# Fitting a nanobody to the aromatic face of a DUF4116 protein

This site on a DUF4116 domain-containing protein from Clostridioides combines aromatic rings on helices with charged side chains and accessible backbone groups. A binder has to displace water from the greasy parts without leaving polar groups buried and unpaired.

Target sequence: MQHEINLKRVSENGLYLKEVKEQTEDICLESVRQNGVYLYFVKNQTDDICREALKSNASAIYFIDSKKIDEYIEKFNIRELKATDTNKGVIAVKENGEWLFSLDCQKNISKDEFIDMIYNMDNVNKQIYTDFIENLG

Starting nanobody (VHH): EVKLVESGGGLVQPGGSLRLSCAASGFTFSISTIGWYRQTPGKQRDLVADIEIGDVTDYGDSVKGRFTISRDNTKNTVYLQMNSLKPEDTAVYYCAAKIRRFSPERYWGQGTQVTVSS

Backbone model:
Amino acid sequence: MQHEINLKRVSENGLYLKEVKEQTEDICLESVRQNGVYLYFVKNQTDDICREALKSNASAIYFIDSKKIDEYIEKFNIRELKATDTNKGVIAVKENGEWLFSLDCQKNISKDEFIDMIYNMDNVNKQIYTDFIENLG
Amino acid sequence: EVKLVESGGGLVQPGGSLRLSCAASGFTFSISTIGWYRQTPGKQRDLVADIEIGDVTDYGDSVKGRFTISRDNTKNTVYLQMNSLKPEDTAVYYCAAKIRRFSPERYWGQGTQVTVSS
């Protein structure tokens, strides 16, 4: 009864996870699949929850338990371009042999989509983003 | 580097209004918890309001119903609308950001003075 209600409400809006007292793994997965940064609200981070969160939004790496962050960076091939006053941050994750990119903490986009967004940016040093892509290999 | 710059403070009469702004750079603004704290001389900084992912807000008890926090992720700016100001609201107001959920690390602006007096 309560589980079914929570799952329905989280399915309608992943942010409802913050109101759920008994967070089962299926409820957490439903939330982070909508947007990986909802990992912020997950109380018990399992590998499956973290994987699904990074698959949805690589910027979820900022919310992974600090004791495990280095393990997840290596395990999920995480790469970071840090934000500065002159560039937006980018987190890249490798999923099924393909790089996915979270630009400015937004949900993951493909390499082609990322290149297109860089090309259309105004008044920015685009070289820092293309260098980041090249260094991924 | 992380940079938080407050503006909008000043002198206002009781019952008046002010809007504070905090311009942010050098970090991942849209996923950070950003808020306002205030400090009177000789006291610790007290939470006024903060805003989390998904625009989830929290307010100090003494400001509920009078103050409203909001943010604009496209401008990397957080606002504090302060209405029905009281002399007790007189303080230095600081913008603060917490970037990682499990880190105690919090970044602070330099503060802006708000003075409420007749």
């Amino acid at each position: 009864m309560q589980h079914e209600i929570n799952l329905k409400r989280v399915s309608e809006n992943g942010l409802y996870l913050k109101e759920v007292k008994e967070q089962t793994e299926d409820i957490c997965l439903e939330s982070v699949r909508q947007n990986g940064v909802y990992l912020y609200f997950v109380k018990n981070q399992t590998d499956d929850i973290c994987r699904e969160a990074l698959k949805s939004n690589a910027s979820a790496i900022y919310f992974i338990d600090s004791k495990k962050i280095d393990e997840y960076i290596e395990k999920f091939n995480i790469r970071e371009l840090k934000a500065t006053d002159t560039n937006k941050g980018v987190i890249a994750v490798k999923e099924n042999g393909e790089w996915l990119f979270s630009l400015d903490c937004q949900k993951n986009i493909s390499k082609d989509e990322f290149i297109d967004m860089i090309y259309n940016m105004d008044n920015v040093n685009k070289q820092i983003y293309t260098d980041f892509i090249e260094n991924l290999g | 580097e992380v940079k938080l710059v407050e503006s909008g403070g000043g002198l206002v009469q009781p019952g008046g209004s002010l809007r504070l702004s905090c311009a942010a750079s050098g970090f991942t603004f849209s996923i950070s918890t950003i808020g306002w704290y205030r400090q009177t001389p000789g006291k610790q900084r007290d939470l006024v309001a903060d805003i989390e992912i998904g625009d989830v807000t929290d307010y100090g008890d003494s400001v509920k119903g009078r103050f409203t926090i909001s943010r604009d992720n496209t401008k990397n700016t957080v606002y504090l609308q302060m209405n029905s100001l009281k002399p007790e609201d007189t303080a230095v107001y600081y913008c603060a950001a917490k970037i990682r959920r499990f880190s105690p690390e919090r970044y602070w602006g330099q503060g802006t003075q708000v003075t409420v007096s007749s």

All structures and outcomes here are computed predictions, untested by experiment. Numbering runs sequentially along each chain and follows no antibody scheme. Every substitution is in the nanobody, and each mutant is compared with the parent sequence, meaning the best design so far.

## CDR3 and CDR2 on the aromatic face

With F102S in CDR3, predicted engagement with the target fades. The binder's Phe102 rests against target Ile64 and Asp65, whereas serine only grazes target Ser66. Binder Thr28 and Ile31 also lose target Cys105, so the ring may help seat more than its own loop.

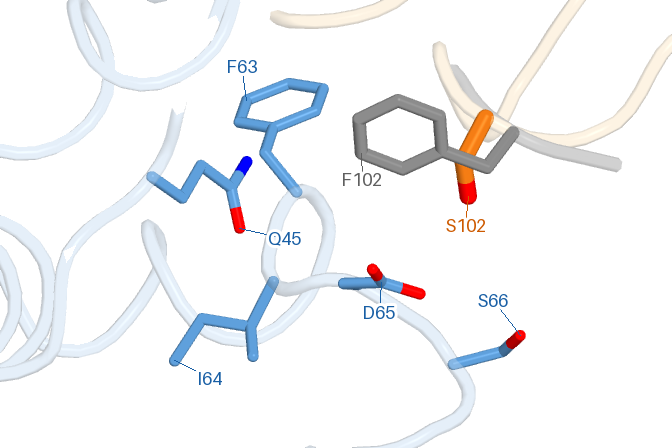
F102S beside target Ile64, Asp65 and Ser66, with the old side chain gray, the new one orange and target residues blue. Each close-up shows one of several predicted models, with close polar atoms joined by dashes; a bond that most other predictions lack is treated as absent in the text.

Upon E52V in CDR2, the complex is predicted to form more readily. Glutamate contacts target Tyr40, while valine reaches Phe41 as well. A compact nonpolar group probably suits these rings better than a carboxylate, which is costly to strip of water. In CDR3, Arg100 gains contact with target Tyr62. Binder Arg101 loses its hydrogen bond to the target's Leu39 backbone, but meets Phe63 and bonds backbone to backbone with Tyr62. E52V is carried forward.

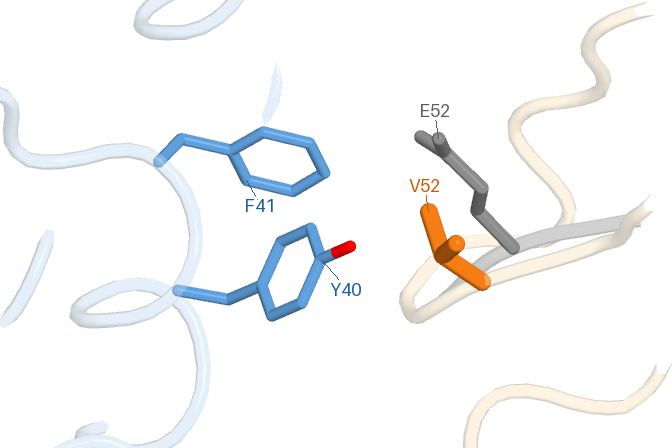
E52V beside target Tyr40 and Phe41.

## The aliphatic side chains of CDR1 and CDR2

Between the parent sequence and the CDR1 mutant I31F, the better predicted binder is the parent. Isoleucine already touches target Tyr62 and Phe63. Phenylalanine adds target Val37 and Ser59, and binder Thr28 gains a hydrogen bond to Tyr62. These added contacts do not explain the decline.

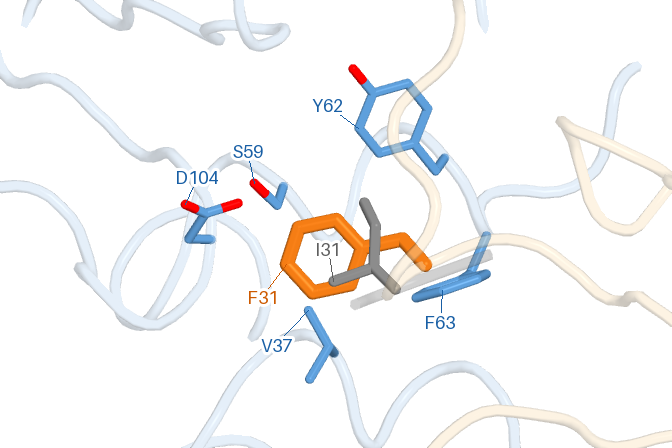
I31F among target Val37, Ser59, Tyr62 and Phe63.

The I53L+I99L mutant's modelled engagement falls sharply. At CDR2 position 53, leucine keeps target Val37 but trades Tyr40 and Phe41 for Phe63. At CDR3 position 99, it loses isoleucine's hold on target Tyr62. The two amino acids are isomers, so shape probably matters, though either substitution could be responsible.

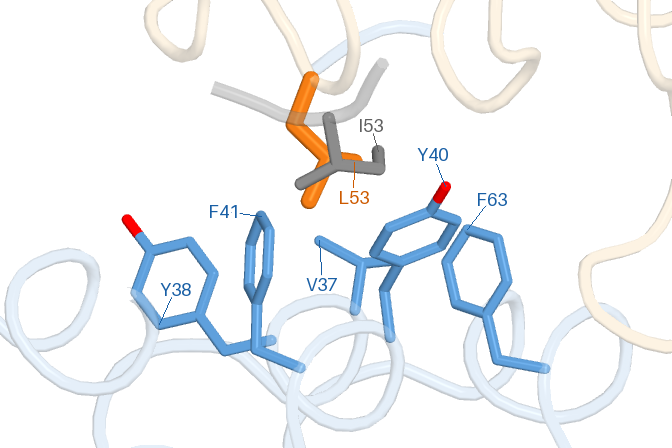
I53L with target Val37, Tyr40, Phe41 and Phe63.

With V52L, the complex is expected to form far less readily. Leucine still lies against target Tyr40 and Phe41, and binder Thr33 gains a hydrogen bond to Tyr40, but binder Ile53 loses Phe41. The longer side chain may crowd its neighbour off that ring.

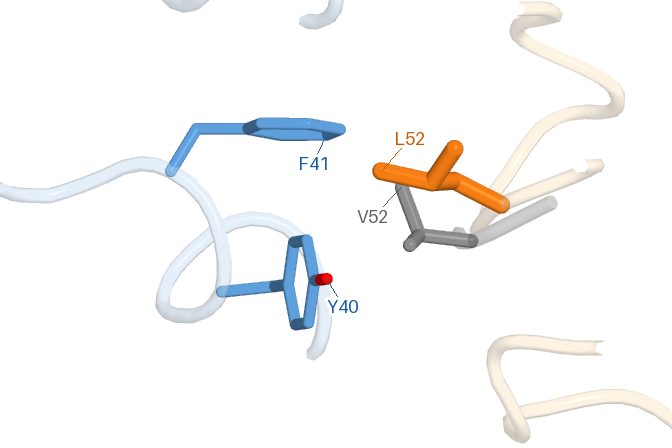
V52L next to target Tyr40 and Phe41.

## CDR3 along the target backbone

Set against V52I+R101M, the parent sequence is by far the better predicted binder. Its Arg101 hydrogen-bonds to the backbones of target Tyr40 and Tyr62 and lies against Tyr40 and Phe63. The mutant docks differently, with Met101 against target Ile61, Tyr62 and Glu80, and Ile52 exchanging target Phe41 for Phe63. Losing a polar anchor could explain the move, but so could extra bulk at position 52.

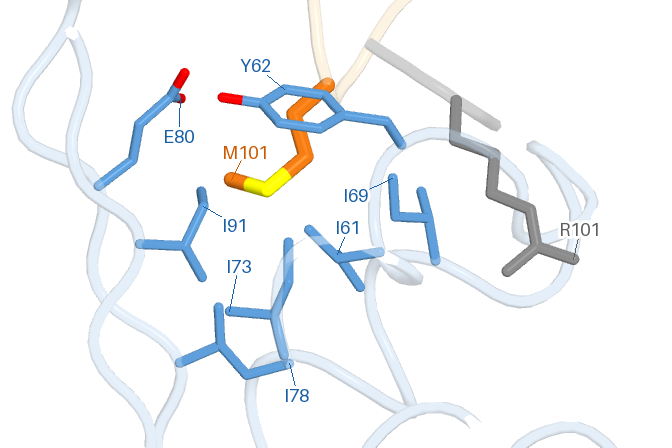
R101M near target Ile61, Tyr62 and Glu80, with the old binder laid onto the new pose.

For V56Y+R101W, predicted engagement weakens greatly. Large rings replace both the CDR2 valine that touches target Lys18 and Phe41 and the arginine that bonds to the target backbone. They may not fit, but the mutant has no reliable placement from which to judge.

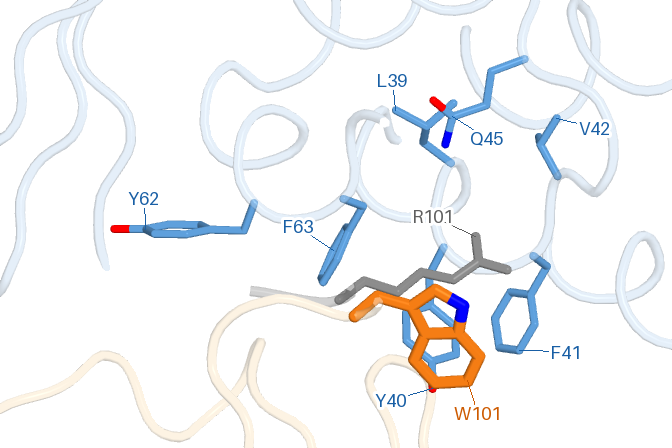
R101W laid onto the earlier design's pose, near target Tyr40, Tyr62 and Phe63.

Upon F102L, the modelled complex forms much less readily. Phenylalanine covers target Phe63, Ile64 and Asp65, while leucine merely brushes Asp65. Binder Arg100 also loses target Tyr62, and Arg101 loses both target Phe63 and its backbone bond to Tyr62. Hydrophobicity alone seems insufficient, and a flat ring may be what braces this loop.

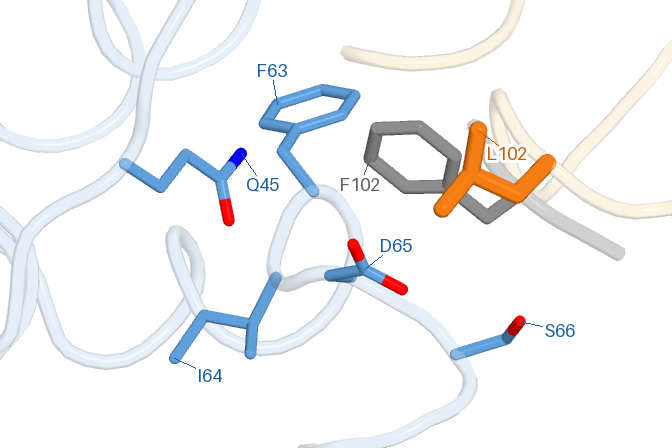
F102L beside target Phe63, Ile64 and Asp65.

Of G26D+R101G and the parent sequence, the parent is predicted to bind far better. The nanobody shifts, and Gly101 retains only a faint touch on target Tyr62, with arginine's hydrogen bonds gone. In CDR1, Asp26 loses glycine's marginal contact with target Ala83, Thr84 and Asp85. A looser CDR3 and repulsion from Asp85 are both plausible causes.

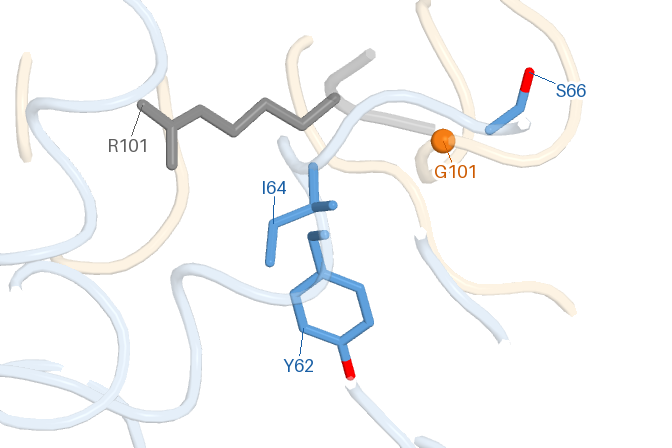
R101G near target Tyr62, Ile64 and Ser66, with the old binder laid onto the new pose.

## The patch around target Val37

With I53W+G54F, expected engagement drops steeply. In the parent, Ile53 nestles against target Val37, Tyr40 and Phe41, and Gly54 just reaches target Leu15. The mutant's docking is uncertain, so crowding by the new rings or loss of glycine's flexibility can only be guesses.

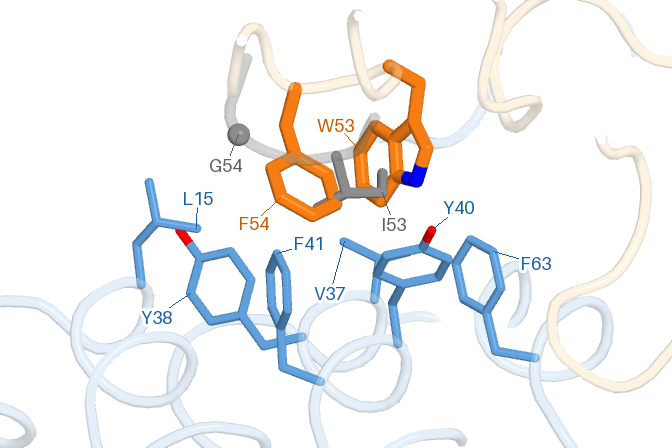
I53W+G54F with target Leu15, Val37, Tyr40 and Phe41.

After F27M+I53Q, the complex is predicted to form far less readily, and no trustworthy arrangement emerges. Glutamine would bring a polar amide to the greasy patch that isoleucine covers. Binder Phe27 hardly meets target Ala83, but it might support the shape of CDR1, so neither substitution can be singled out.

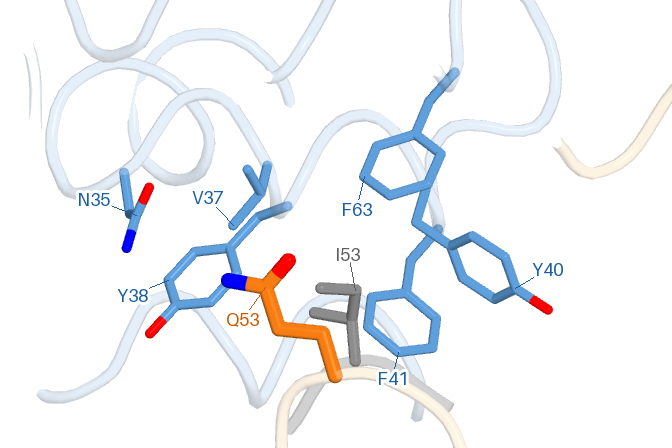
I53Q laid onto the earlier design's pose, near target Val37, Tyr40 and Phe41.

## Around target Lys18, Tyr40 and Tyr62

Between the parent sequence and T28N+V56T, the better predicted binder is the mutant. In CDR1, Thr28 only skims target Tyr62, Ala83 and Gly89, whereas asparagine hydrogen-bonds to Tyr62 and sits against it and target Cys105. In CDR2, Thr56 replaces valine's packing against target Lys18 and Phe41 with a hydrogen bond to Lys18. Threonine is shaped like valine but offers the lysine a hydroxyl, which probably suits this spot. Either change could supply the gain, and both are kept.

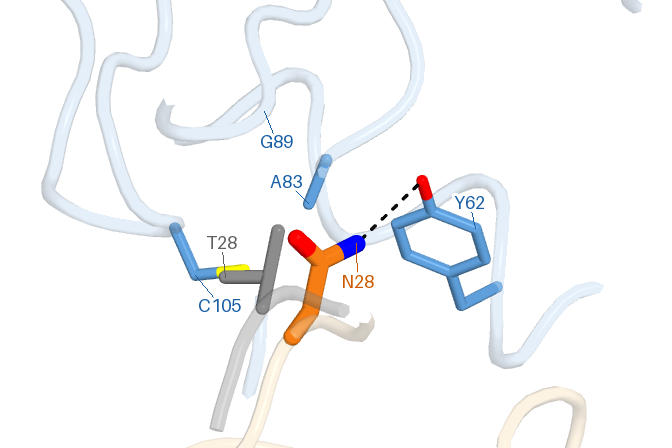
T28N with target Tyr62, Ala83, Gly89 and Cys105.

The R101K mutant's predicted engagement intensifies. Lysine preserves arginine's hydrogen bonds to the backbones of target Tyr40 and Tyr62, along with its packing against Tyr40 and Phe63. The contacts therefore do not explain the gain, although a slimmer cation may fit more comfortably. R101K joins the parent sequence.

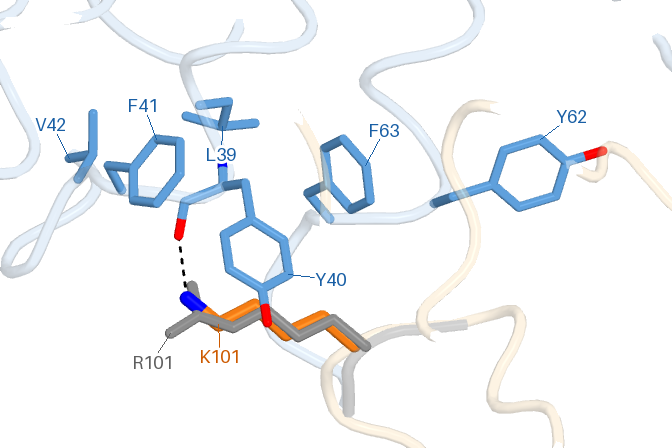
R101K among target Tyr40, Tyr62 and Phe63.

Upon I31V+I53L, the computed complex forms less readily. Binder Val31 keeps target Cys105 but loses Tyr62 and Phe63, while Leu53 keeps target Val37 and Phe41 but loses Tyr40. Both retreat from the aromatic cluster, and either may contribute.

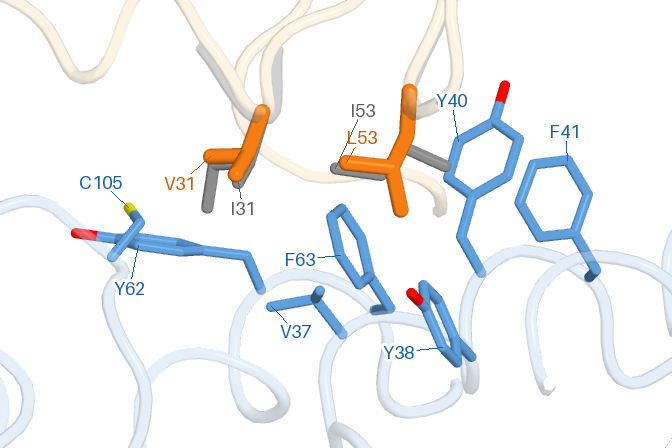
I31V+I53L with target Val37, Tyr40, Phe41, Tyr62, Phe63 and Cys105.

## Beside target Cys105 and Asp65

Of the parent sequence and N28T+F102Y, neither is predicted to bind better, so the parent stays. Threonine gives up the hydrogen bond to target Tyr62 but still contacts it and Cys105. Tyrosine holds target Phe63, Ile64 and Asp65, losing Ser66. The remaining packing appears sufficient.

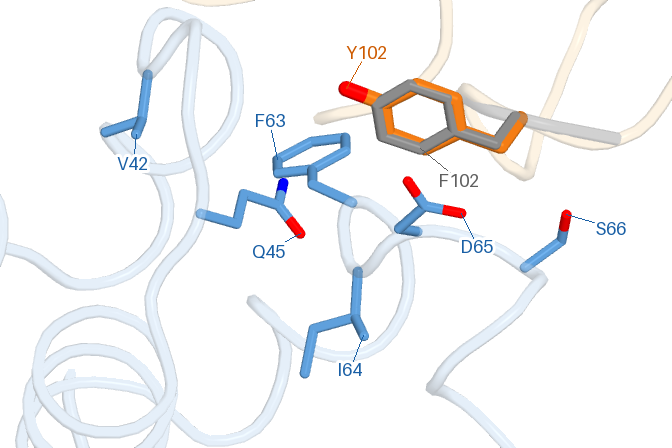
F102Y near target Phe63, Ile64, Asp65 and Ser66.

With N28S, modelled engagement remains about steady, and the substitution is not kept. Serine lacks asparagine's hydrogen bond and only grazes target Tyr62, Ala83 and Cys105. That bond thus looks dispensable, which hints that V56T mattered more in the earlier pair, although no mutant isolates it.

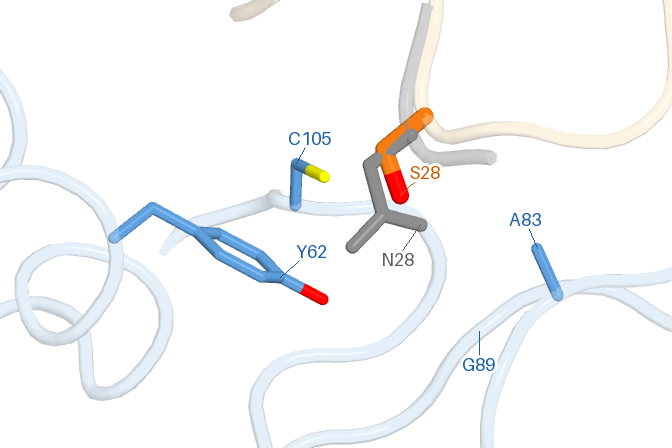
N28S near target Tyr62, Ala83 and Cys105.

Upon F102Y alone, the complex is expected to form about as readily, and the parent keeps phenylalanine. Both rings span target Phe63 through Ser66. Binder Thr33 gains a hydrogen bond to target Tyr40, and binder Thr56 settles against target Lys18, without evident benefit. The ring seems to be what counts, with the hydroxyl simply tolerated.

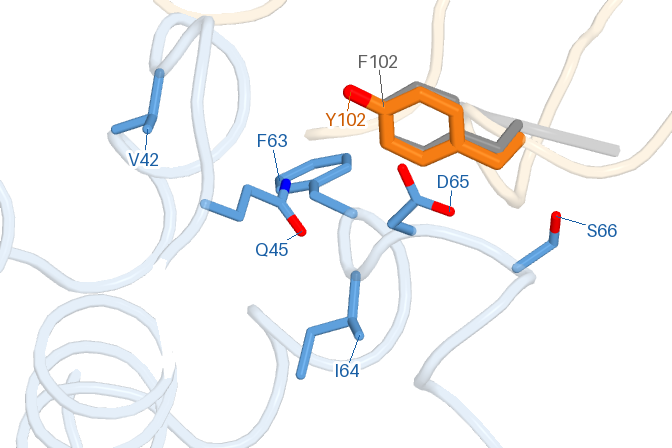
F102Y alongside target Gln45 and Phe63 through Ser66.

## The whole interface

The best design carries T28N+E52V+V56T+R101K. It is predicted to bind far better than the starting nanobody, and its interface is modelled with confidence. Its contacts also include a hydrogen bond from framework Ser25 to target Asp85 and a salt bridge from binder Arg100 to target Glu80.

Final sequence: EVKLVESGGGLVQPGGSLRLSCAASGFNFSISTIGWYRQTPGKQRDLVADIVIGDTTDYGDSVKGRFTISRDNTKNTVYLQMNSLKPEDTAVYYCAAKIRKFSPERYWGQGTQVTVSS

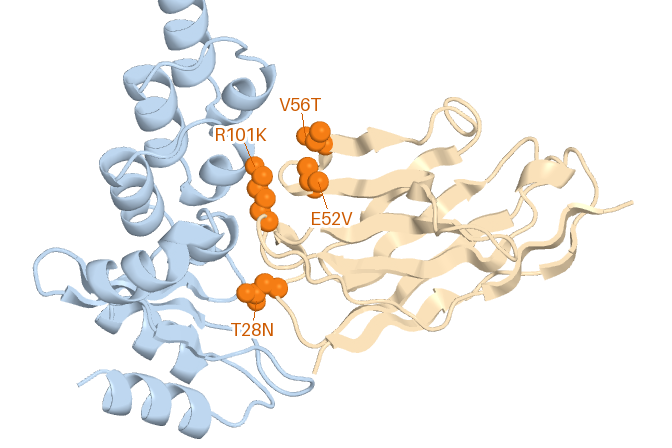
The final complex, with the target pale blue, the binder pale orange and side chains that differ from the start as orange spheres.

The predictions favor closely fitted aliphatic side chains over the target's Tyr40, Phe41, Tyr62 and Phe63. That means valine at binder position 52 and isoleucine at 31, 53 and 99, although the evidence for the last two comes from paired substitutions. In CDR3, they favor lysine over arginine at 101, bonding to the target backbone, and phenylalanine or tyrosine at 102. Threonine at 56 offers a partner for target Lys18, while position 28 accepts asparagine, threonine or serine.

They argue against glutamate or leucine at binder position 52, phenylalanine at 31, and removing the ring at 102. Every pair that replaces Ile53 or removes the positive charge at 101 also fares worse in the models. On this surface, predicted binding seems to depend more on side-chain shape than on added bulk or hydrophobicity.